Scientist: A glutamate projects from a helix beside an exposed strand edge on our target, a DUF3090 domain-containing protein from Frankiaceae.

The target sequence is: MQRFVFDPPERFVVGTVGQPGERAFYLQAAQSGQLVTIGLEKAEVTALAEGLSALLGQVGQQQGVPVPAAADVEVDLAPLQAPFEEDFHLGQLTVSWDGRRVFVEAAGLSQSQLGAPVSEEDLDSLRVGLSIQQTRAFIERARSIVAAGRPSCVLCGRPDGPDGHFCPRLN

The starting nanobody is: EVQLVESGGGLVQPGGSLTLSCAASGFTFSDDYFAWYRQAPGKKRELVAFISEKGSTFYMDSVKGRFTISRDNAKNSVYLQMNSLRAEDTAVYYCAARSDDEDDPSWGQGTLVTVSS

Here is the predicted structure of the unmutated complex.
């Protein structure tokens, strides 16, 4: 059982590895030379992005603070870090706000979710604390990854869209 | 055709419990993802909880520890166990389903939950 707490992480992203139609999705967090890689599914990435977006909307209303638009944040476009060996596979996600920062908590599958006999257990987990800016940037990358499901551009590191993208280095 | 039918809503006092059920038909249930959403008067519909085809879950903080989403593939049903209910949980609750091939979820008709003294 491993418990990771990165508050804040130096990097927190979702991405894909593999060919179209056979992509593996991973959530990665890094801090101080540690890398945590969590396996998950496309639908879970969608749910996370949706939940964080809803949370930011609630925070913006409650705090009276503007939530950054997609165009106002710098999105991490770099590829996922190898190797892609999962520290655990996602079983539960929670998003929260503590009055100052957004938290994402990810835990592995419980014995009951795997169909095993019930037992007491500690699950592998990751907790990250994010600024509003980091959260918006994460959402934008996650939406791009879900919508496209494509590898990152080898020249600029941005995910390809359905028709590609305007890569400044191709012209 | 896909159909989702919610049931189990009602009037309950603060601190009480309810179990919502969502019966699904016209699906390959085991391959689909399910969620509960809610919409309070004058507010946008918001995600409450999600369960994947493999049983992984997602919860918004406002319900974590009080609500539990589950699925029973043999009964083609999804459940939301709601405990320690509060006035702010008052809403119409919607079951939603999605497959990997669809951009928009399929929605049920909703079931009203009222938490009031």
């Amino acid at each position: 059982m491993q418990r990771f707490v990165f508050d804040p992480p130096e990097r927190f992203v979702v991405g894909t590895v593999g060919q179209p139609g056979e992509r593996a999705f991973y959530l990665q967090a890094a801090q101080s030379g540690q890398l945590v890689t969590i396996g998950l599914e496309k639908a879970e990435v969608t749910a996370l992005a949706e939940g964080l977006s809803a949370l930011l909307g609630q925070v913006g209303q409650q705090q009276g603070v503007p939530v950054p638009a997609a165009a106002d944040v710098e999105v991490d476009l770099a590829p996922l870090q190898a190797p892609f060996e999962e520290d655990f596979h996602l079983g539960q996600l929670t998003v929260s706000w503590d009055g100052r920062r957004v938290f994402v908590e990810a835990a592995g599958l419980s014995q009951s979710q795997l169909g095993a006999p019930v037992s007491e257990e500690d699950l592998d987990s990751l907790r990250v604390g994010l600024s509003i800016q980091q959260t918006r940037a994460f959402i934008e990358r996650a939406r791009s990854i879900v919508a496209a499901g494509r590898p990152s551009c080898v020249l600029c590191g941005r995910p390809d869209g359905p028709d590609g993208h305007f890569c400044p280095r191709l012209n | 055709e896909v159909q989702l039918v919610e049931s189990g809503g009602g009037l309950v006092q603060p601190g009480g419990s309810l179990t919502l059920s969502c019966a699904a038909s016209g699906f390959t249930f085991s391959d689909d993802y399910f969620a509960w959403y809610r919409q309070a008067p004058g507010k946008k519909r918001e995600l409450v909880a999600f369960i994947s085809e493999k049983g992984s879950t997602f919860y918004m903080d406002s319900v974590k520890g009080r609500f539990t989403i589950s699925r029973d593939n043999a009964k083609n049903s999804v459940y939301l166990q709601m405990n320690s209910l509060r006035a702010e949980d008052t809403a119409v609750y919607y079951c939603a389903a999605r497959s990997d091939d669809e951009d928009d979820p399929s929605w049920g008709q909703g079931t009203l939950v009222t938490v009031s003294s």

How do they meet?

Colleague: The binder's CDR2 pairs with that strand and covers the helix around the glutamate, target Glu44. Numbering is sequential along each chain, with no antibody scheme. All structures and binding outcomes here are computed predictions, not laboratory measurements.

Scientist: What happens with tyrosine in place of binder Ser56?

Colleague: The modelled interface deteriorates sharply. Serine hydrogen-bonds to target Glu44 and rests against Gly91, whereas the variant has no reliable placement. A rigid aromatic ring may not fit here.

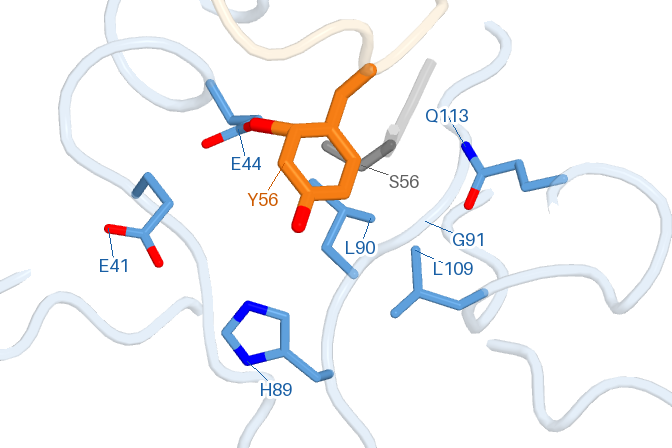
Tyrosine in place of Ser56, with the old side chain gray, the new one orange, and target residues including Glu44 and Gly91 blue. In every panel, a dashed line is a polar contact in that particular model; some don't hold up in repeat predictions, and the text doesn't count them.

Scientist: And leucine in place of Phe50, with histidine in place of Phe58?

Colleague: Binding becomes far less likely, by the model. Phe50 covers target Ala43, Glu44 and Ala47, while Phe58 sits among target Leu48, Gly51, Leu93 and Val95. The variant cannot be docked with confidence, and neither substitution can be blamed alone.

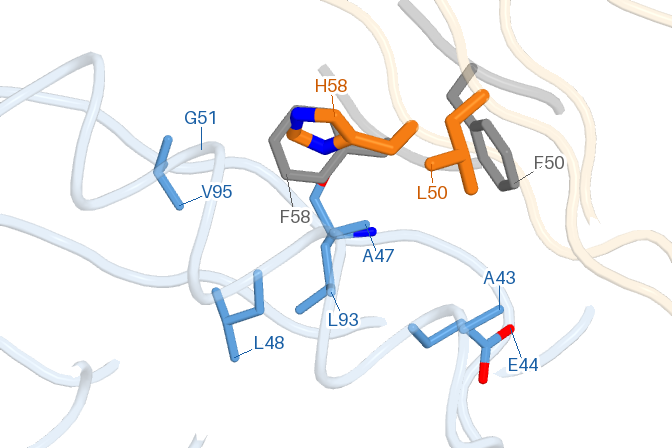
Leucine in place of Phe50 and histidine in place of Phe58, with target Ala43, Ala47, Leu48 and Leu93.

Scientist: What about arginine in place of Ser52, also in CDR2?

Colleague: The modelled interface deteriorates. Serine touches only target Glu44. Arginine also reaches Glu41 and Ala43 but forms no salt bridge, so perhaps it adds crowding without pairing its charge.

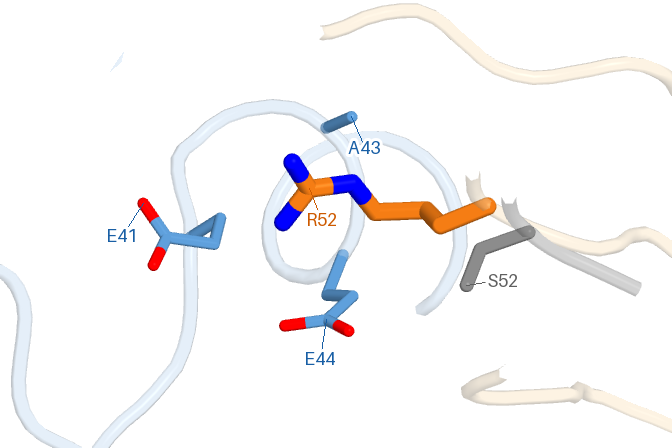
Arginine in place of Ser52, with target Glu41, Ala43 and Glu44.

Scientist: Arginine in place of Phe58, plus glutamine in place of Tyr59?

Colleague: By the model, this pair is much less likely to bind. In the parent sequence, Tyr59 lies against target Gln92 and shares a backbone hydrogen bond with Leu93. No dependable pose emerges for the variant. Putting a charge in Phe58's hydrophobic seat is a plausible cause, though this step doesn't isolate it.

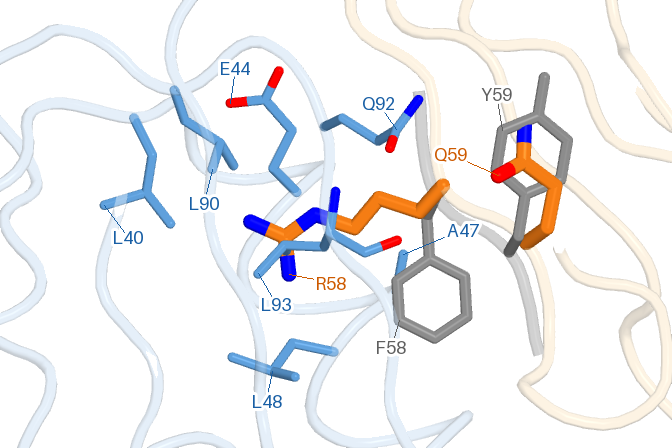
Arginine in place of Phe58 and glutamine in place of Tyr59, laid onto the earlier design's pose, with target Leu48, Gln92 and Leu93.

Scientist: In CDR1, how does leucine in place of Tyr33 fare?

Colleague: The modelled interface holds about level, so the parent sequence stays. Tyrosine touches target Ala43, and leucine adds Glu44 and Ala47. CDR3 gains contacts too, but binder Phe58, Tyr59 and Lys64 give some up, possibly cancelling the benefit.

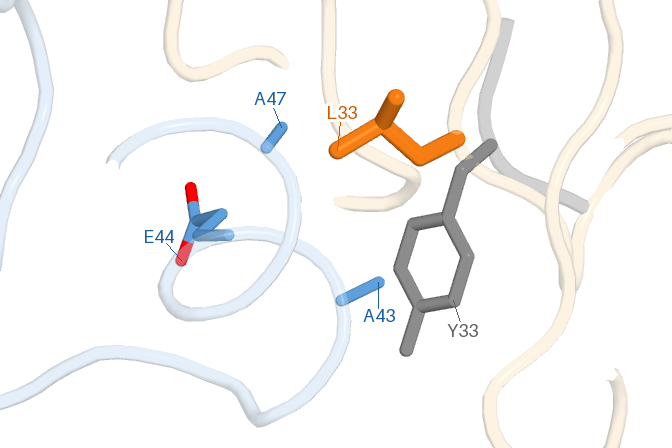
Leucine in place of Tyr33, with target Ala43, Glu44 and Ala47.

Scientist: And arginine in place of Lys54, in CDR2?

Colleague: The modelled interface improves, and Arg54 is carried forward. Lysine forms a salt bridge with target Glu41. Arginine bridges both Glu41 and Glu44, and hydrogen-bonds to target His89 and the Leu90 backbone. Its broad guanidinium group seems suited to this cluster of acceptors, although binder Lys64 loses its hydrogen bond to target Thr94.

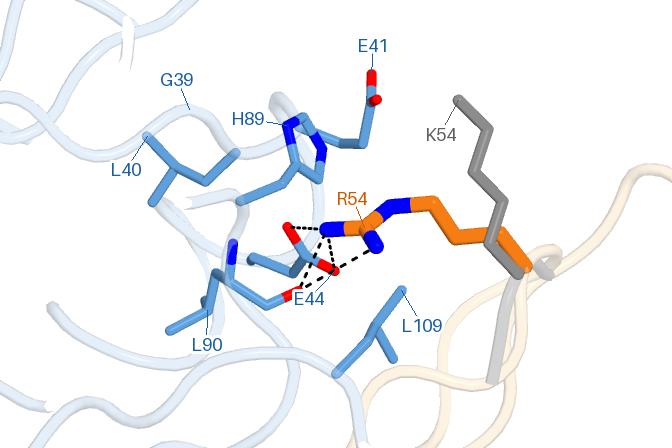
Arginine in place of Lys54, with target Glu41, Glu44, His89 and Leu90.

Scientist: What does aspartate in place of Thr57 do?

Colleague: It makes binding less likely, by the model. This CDR2 position keeps its backbone bonds to target Gly91 and Leu93, and aspartate adds a hydrogen bond to Gln92. The contacts don't explain the decline.

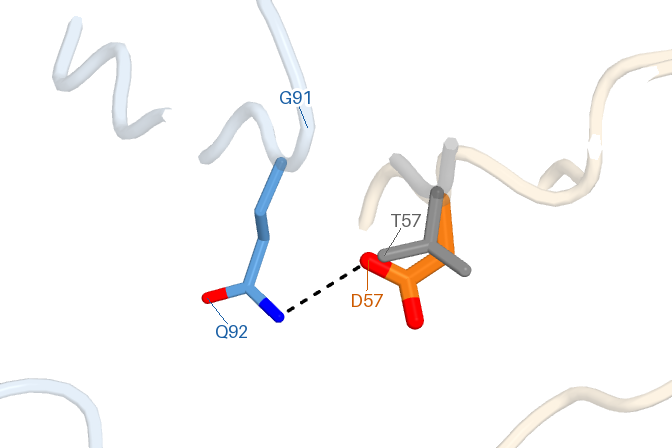
Aspartate in place of Thr57, with target Gly91 and Gln92.

Scientist: How about asparagine in place of Tyr33?

Colleague: The modelled interface improves greatly, and Asn33 joins the parent sequence. Both residues touch target Ala43, and the only addition is binder Leu47 meeting target Glu50. That leaves so large a gain mostly unexplained.

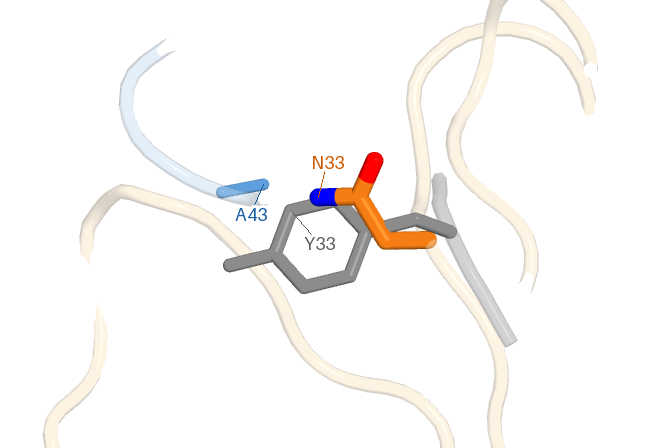
Asparagine in place of Tyr33, with target Ala43.

Scientist: Leucine in place of Thr57, together with lysine in place of Pro105 in CDR3?

Colleague: This design is more likely to bind, by the model, and both substitutions are kept. Leu57 preserves the backbone pairing and leans on target Gln92. Lys105 only grazes target Glu50, where proline had no lasting contact. Binder Met60 also reaches target Leu55, while binder Asn33 leaves target Ala43. The credit can't be divided between the substitutions.

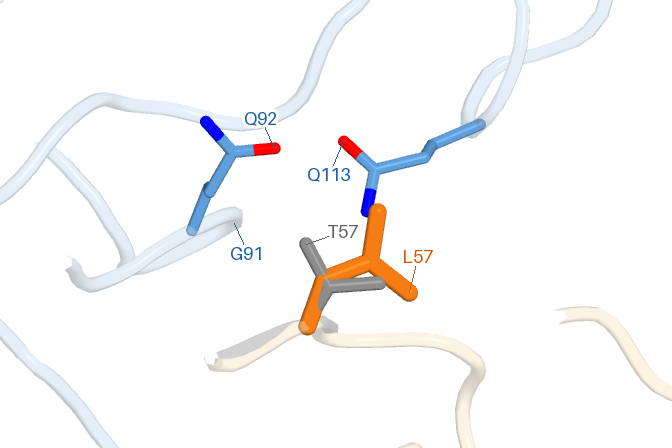
Leucine in place of Thr57, with target Gly91, Gln92 and Gln113.

Scientist: What follows from asparagine in place of Phe58?

Colleague: A steep deterioration of the modelled interface. Phenylalanine spans the target's helix and strand, but asparagine retains only target Leu93. A short polar side chain probably leaves that hydrophobic hollow underfilled.

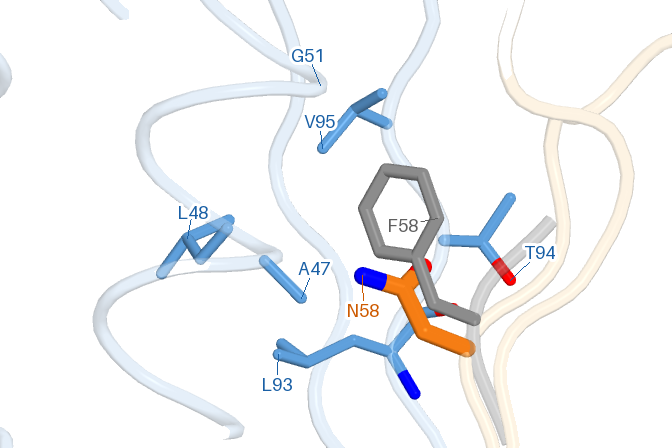
Asparagine in place of Phe58, with target Leu48, Gly51, Leu93 and Val95.

Scientist: And isoleucine in place of Phe50?

Colleague: The model makes it far less likely to bind. Isoleucine keeps target Ala47 but loses Ala43 and Glu44, and binder Tyr37 and Leu47 stop packing against target Glu50. Hydrophobicity alone appears insufficient on this helix face.

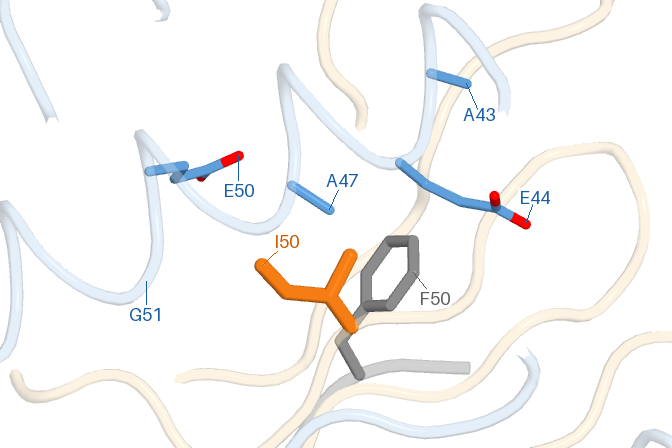
Isoleucine in place of Phe50, with target Ala43, Glu44, Ala47 and Glu50.

Scientist: Suppose the step is tyrosine in place of both Phe50 and Arg54?

Colleague: The modelled interface deteriorates badly. Tyr50 retains only target Ala47. Tyr54 still touches target Glu41, but lacks arginine's salt bridge to Glu44 and its bond to the Leu90 backbone. The added hydroxyl at 50, the lost charge at 54, or both could be responsible.

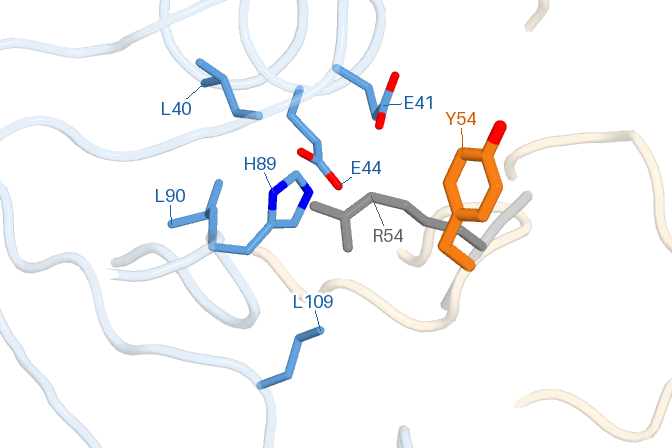
Tyrosine in place of Arg54, with target Glu41, Glu44 and Leu90.

Scientist: What about methionine in place of Phe58?

Colleague: Binding is about as likely as before, by the model, and Phe58 stays. Methionine keeps target Leu48 and Leu93, trading Gly51 and Val95 for Ala47. This suggests that the hollow needs nonpolar bulk more than an aromatic ring.

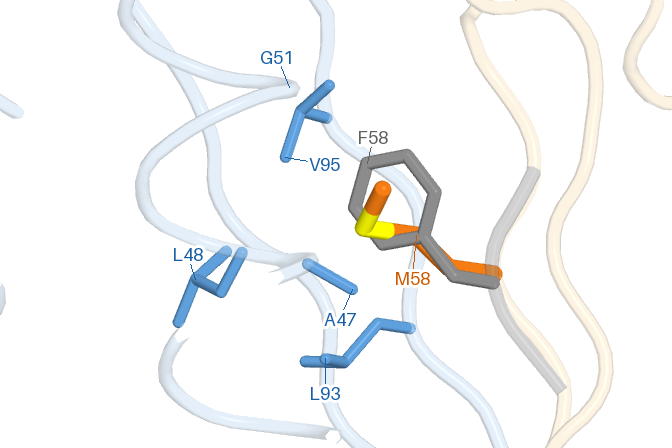
Methionine in place of Phe58, with target Ala47, Leu48 and Leu93.

Scientist: And leucine in place of Ser56?

Colleague: The modelled interface is no better or worse overall, so serine remains. Leucine gives up the hydrogen bond to target Glu44 but extends the packing to Leu90 and Gln92. The bond therefore seems replaceable, and leucine apparently fits where tyrosine may not.

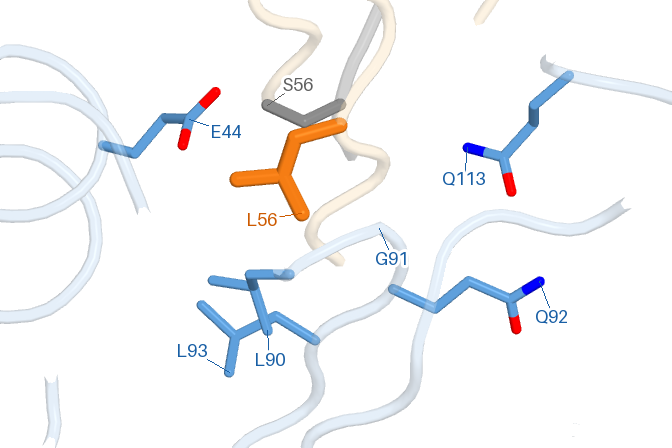
Leucine in place of Ser56, with target Glu44, Leu90, Gly91 and Gln92.

Scientist: How does arginine in place of both Leu57 and Asp100 fare?

Colleague: It is less likely to bind, by the model. Arg57 keeps the backbone pairing but loses target Gln92. In CDR3, Asp100 brushes target Lys42 and Ala43, whereas Arg100 finds no stable partner. Binder Arg98 loses its salt bridge to target Glu50, while binder Asp103 gains one to target Lys42. Either substitution could account for the decline.

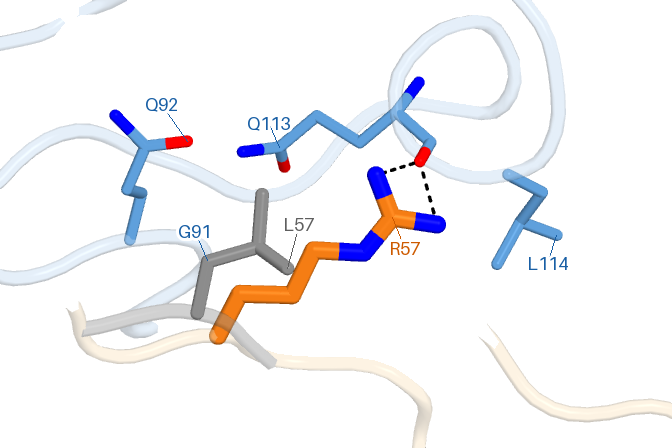
Arginine in place of Leu57, with target Gly91, Gln92 and Gln113.

Scientist: Serine in place of Asp101, also in CDR3?

Colleague: The modelled interface scarcely changes, and the parent sequence stands. Aspartate has no persistent contact and serine just skims target Thr46, which fits a peripheral position.

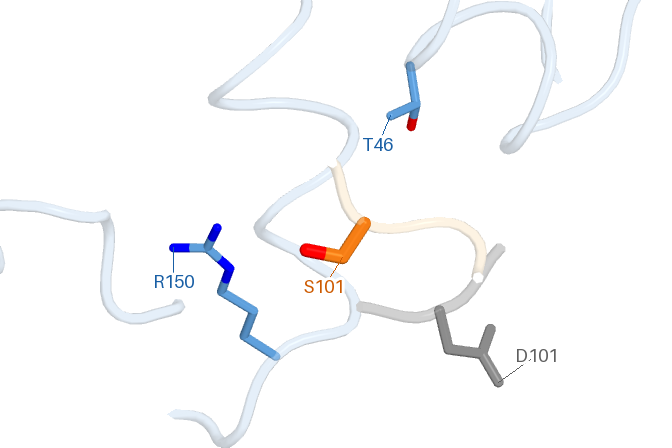
Serine in place of Asp101, with the old binder laid onto the new pose beside target Thr46 and Arg150.

Scientist: And proline in place of Leu57?

Colleague: Here the modelled interface deteriorates. Proline still touches target Gln92 and bonds to Leu93, but the backbone bond to Gly91 disappears. Proline has no amide hydrogen to donate, which probably frays the strand pairing.

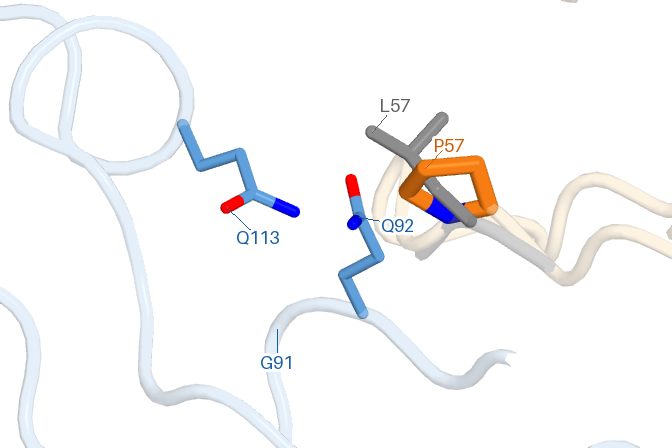
Proline in place of Leu57, with target Gly91, Gln92 and Gln113.

Scientist: Which design comes out best?

Colleague: The one carrying Asn33, Arg54, Leu57 and Lys105. By the model, it is far more likely to bind than the start, and its interface is predicted with confidence.

Its sequence is: EVQLVESGGGLVQPGGSLTLSCAASGFTFSDDNFAWYRQAPGKKRELVAFISERGSLFYMDSVKGRFTISRDNAKNSVYLQMNSLRAEDTAVYYCAARSDDEDDKSWGQGTLVTVSS

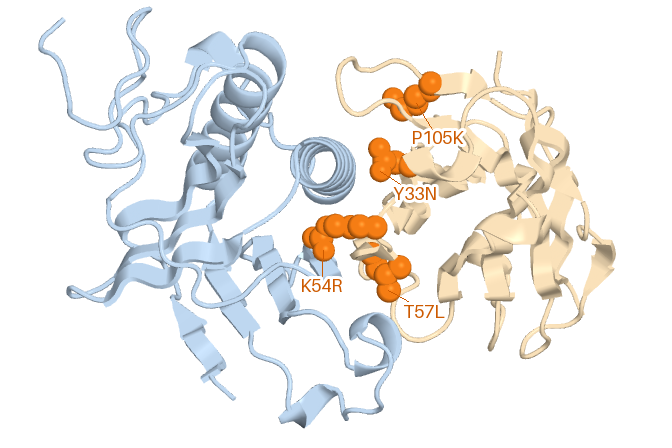
The whole final complex, with the target pale blue, the binder pale orange, and side chains that differ from the start as orange spheres.

Scientist: So what does this target want from a binder?

Colleague: The predictions favor backbone pairing from binder positions 57, 59 and 61 to target Gly91, Leu93 and Val95. Beside that, they favor phenylalanine at binder position 50 against the helix, phenylalanine or methionine at 58 between helix and strand, and arginine at 54 facing target Glu41 and Glu44. Asparagine is preferred at 33 for unclear reasons, and binder Leu57 and Lys105 are supported as a pair.

On the binder, they argue against isoleucine at 50, arginine at 52, tyrosine at 56, aspartate or proline at 57, and a small polar side chain at 58.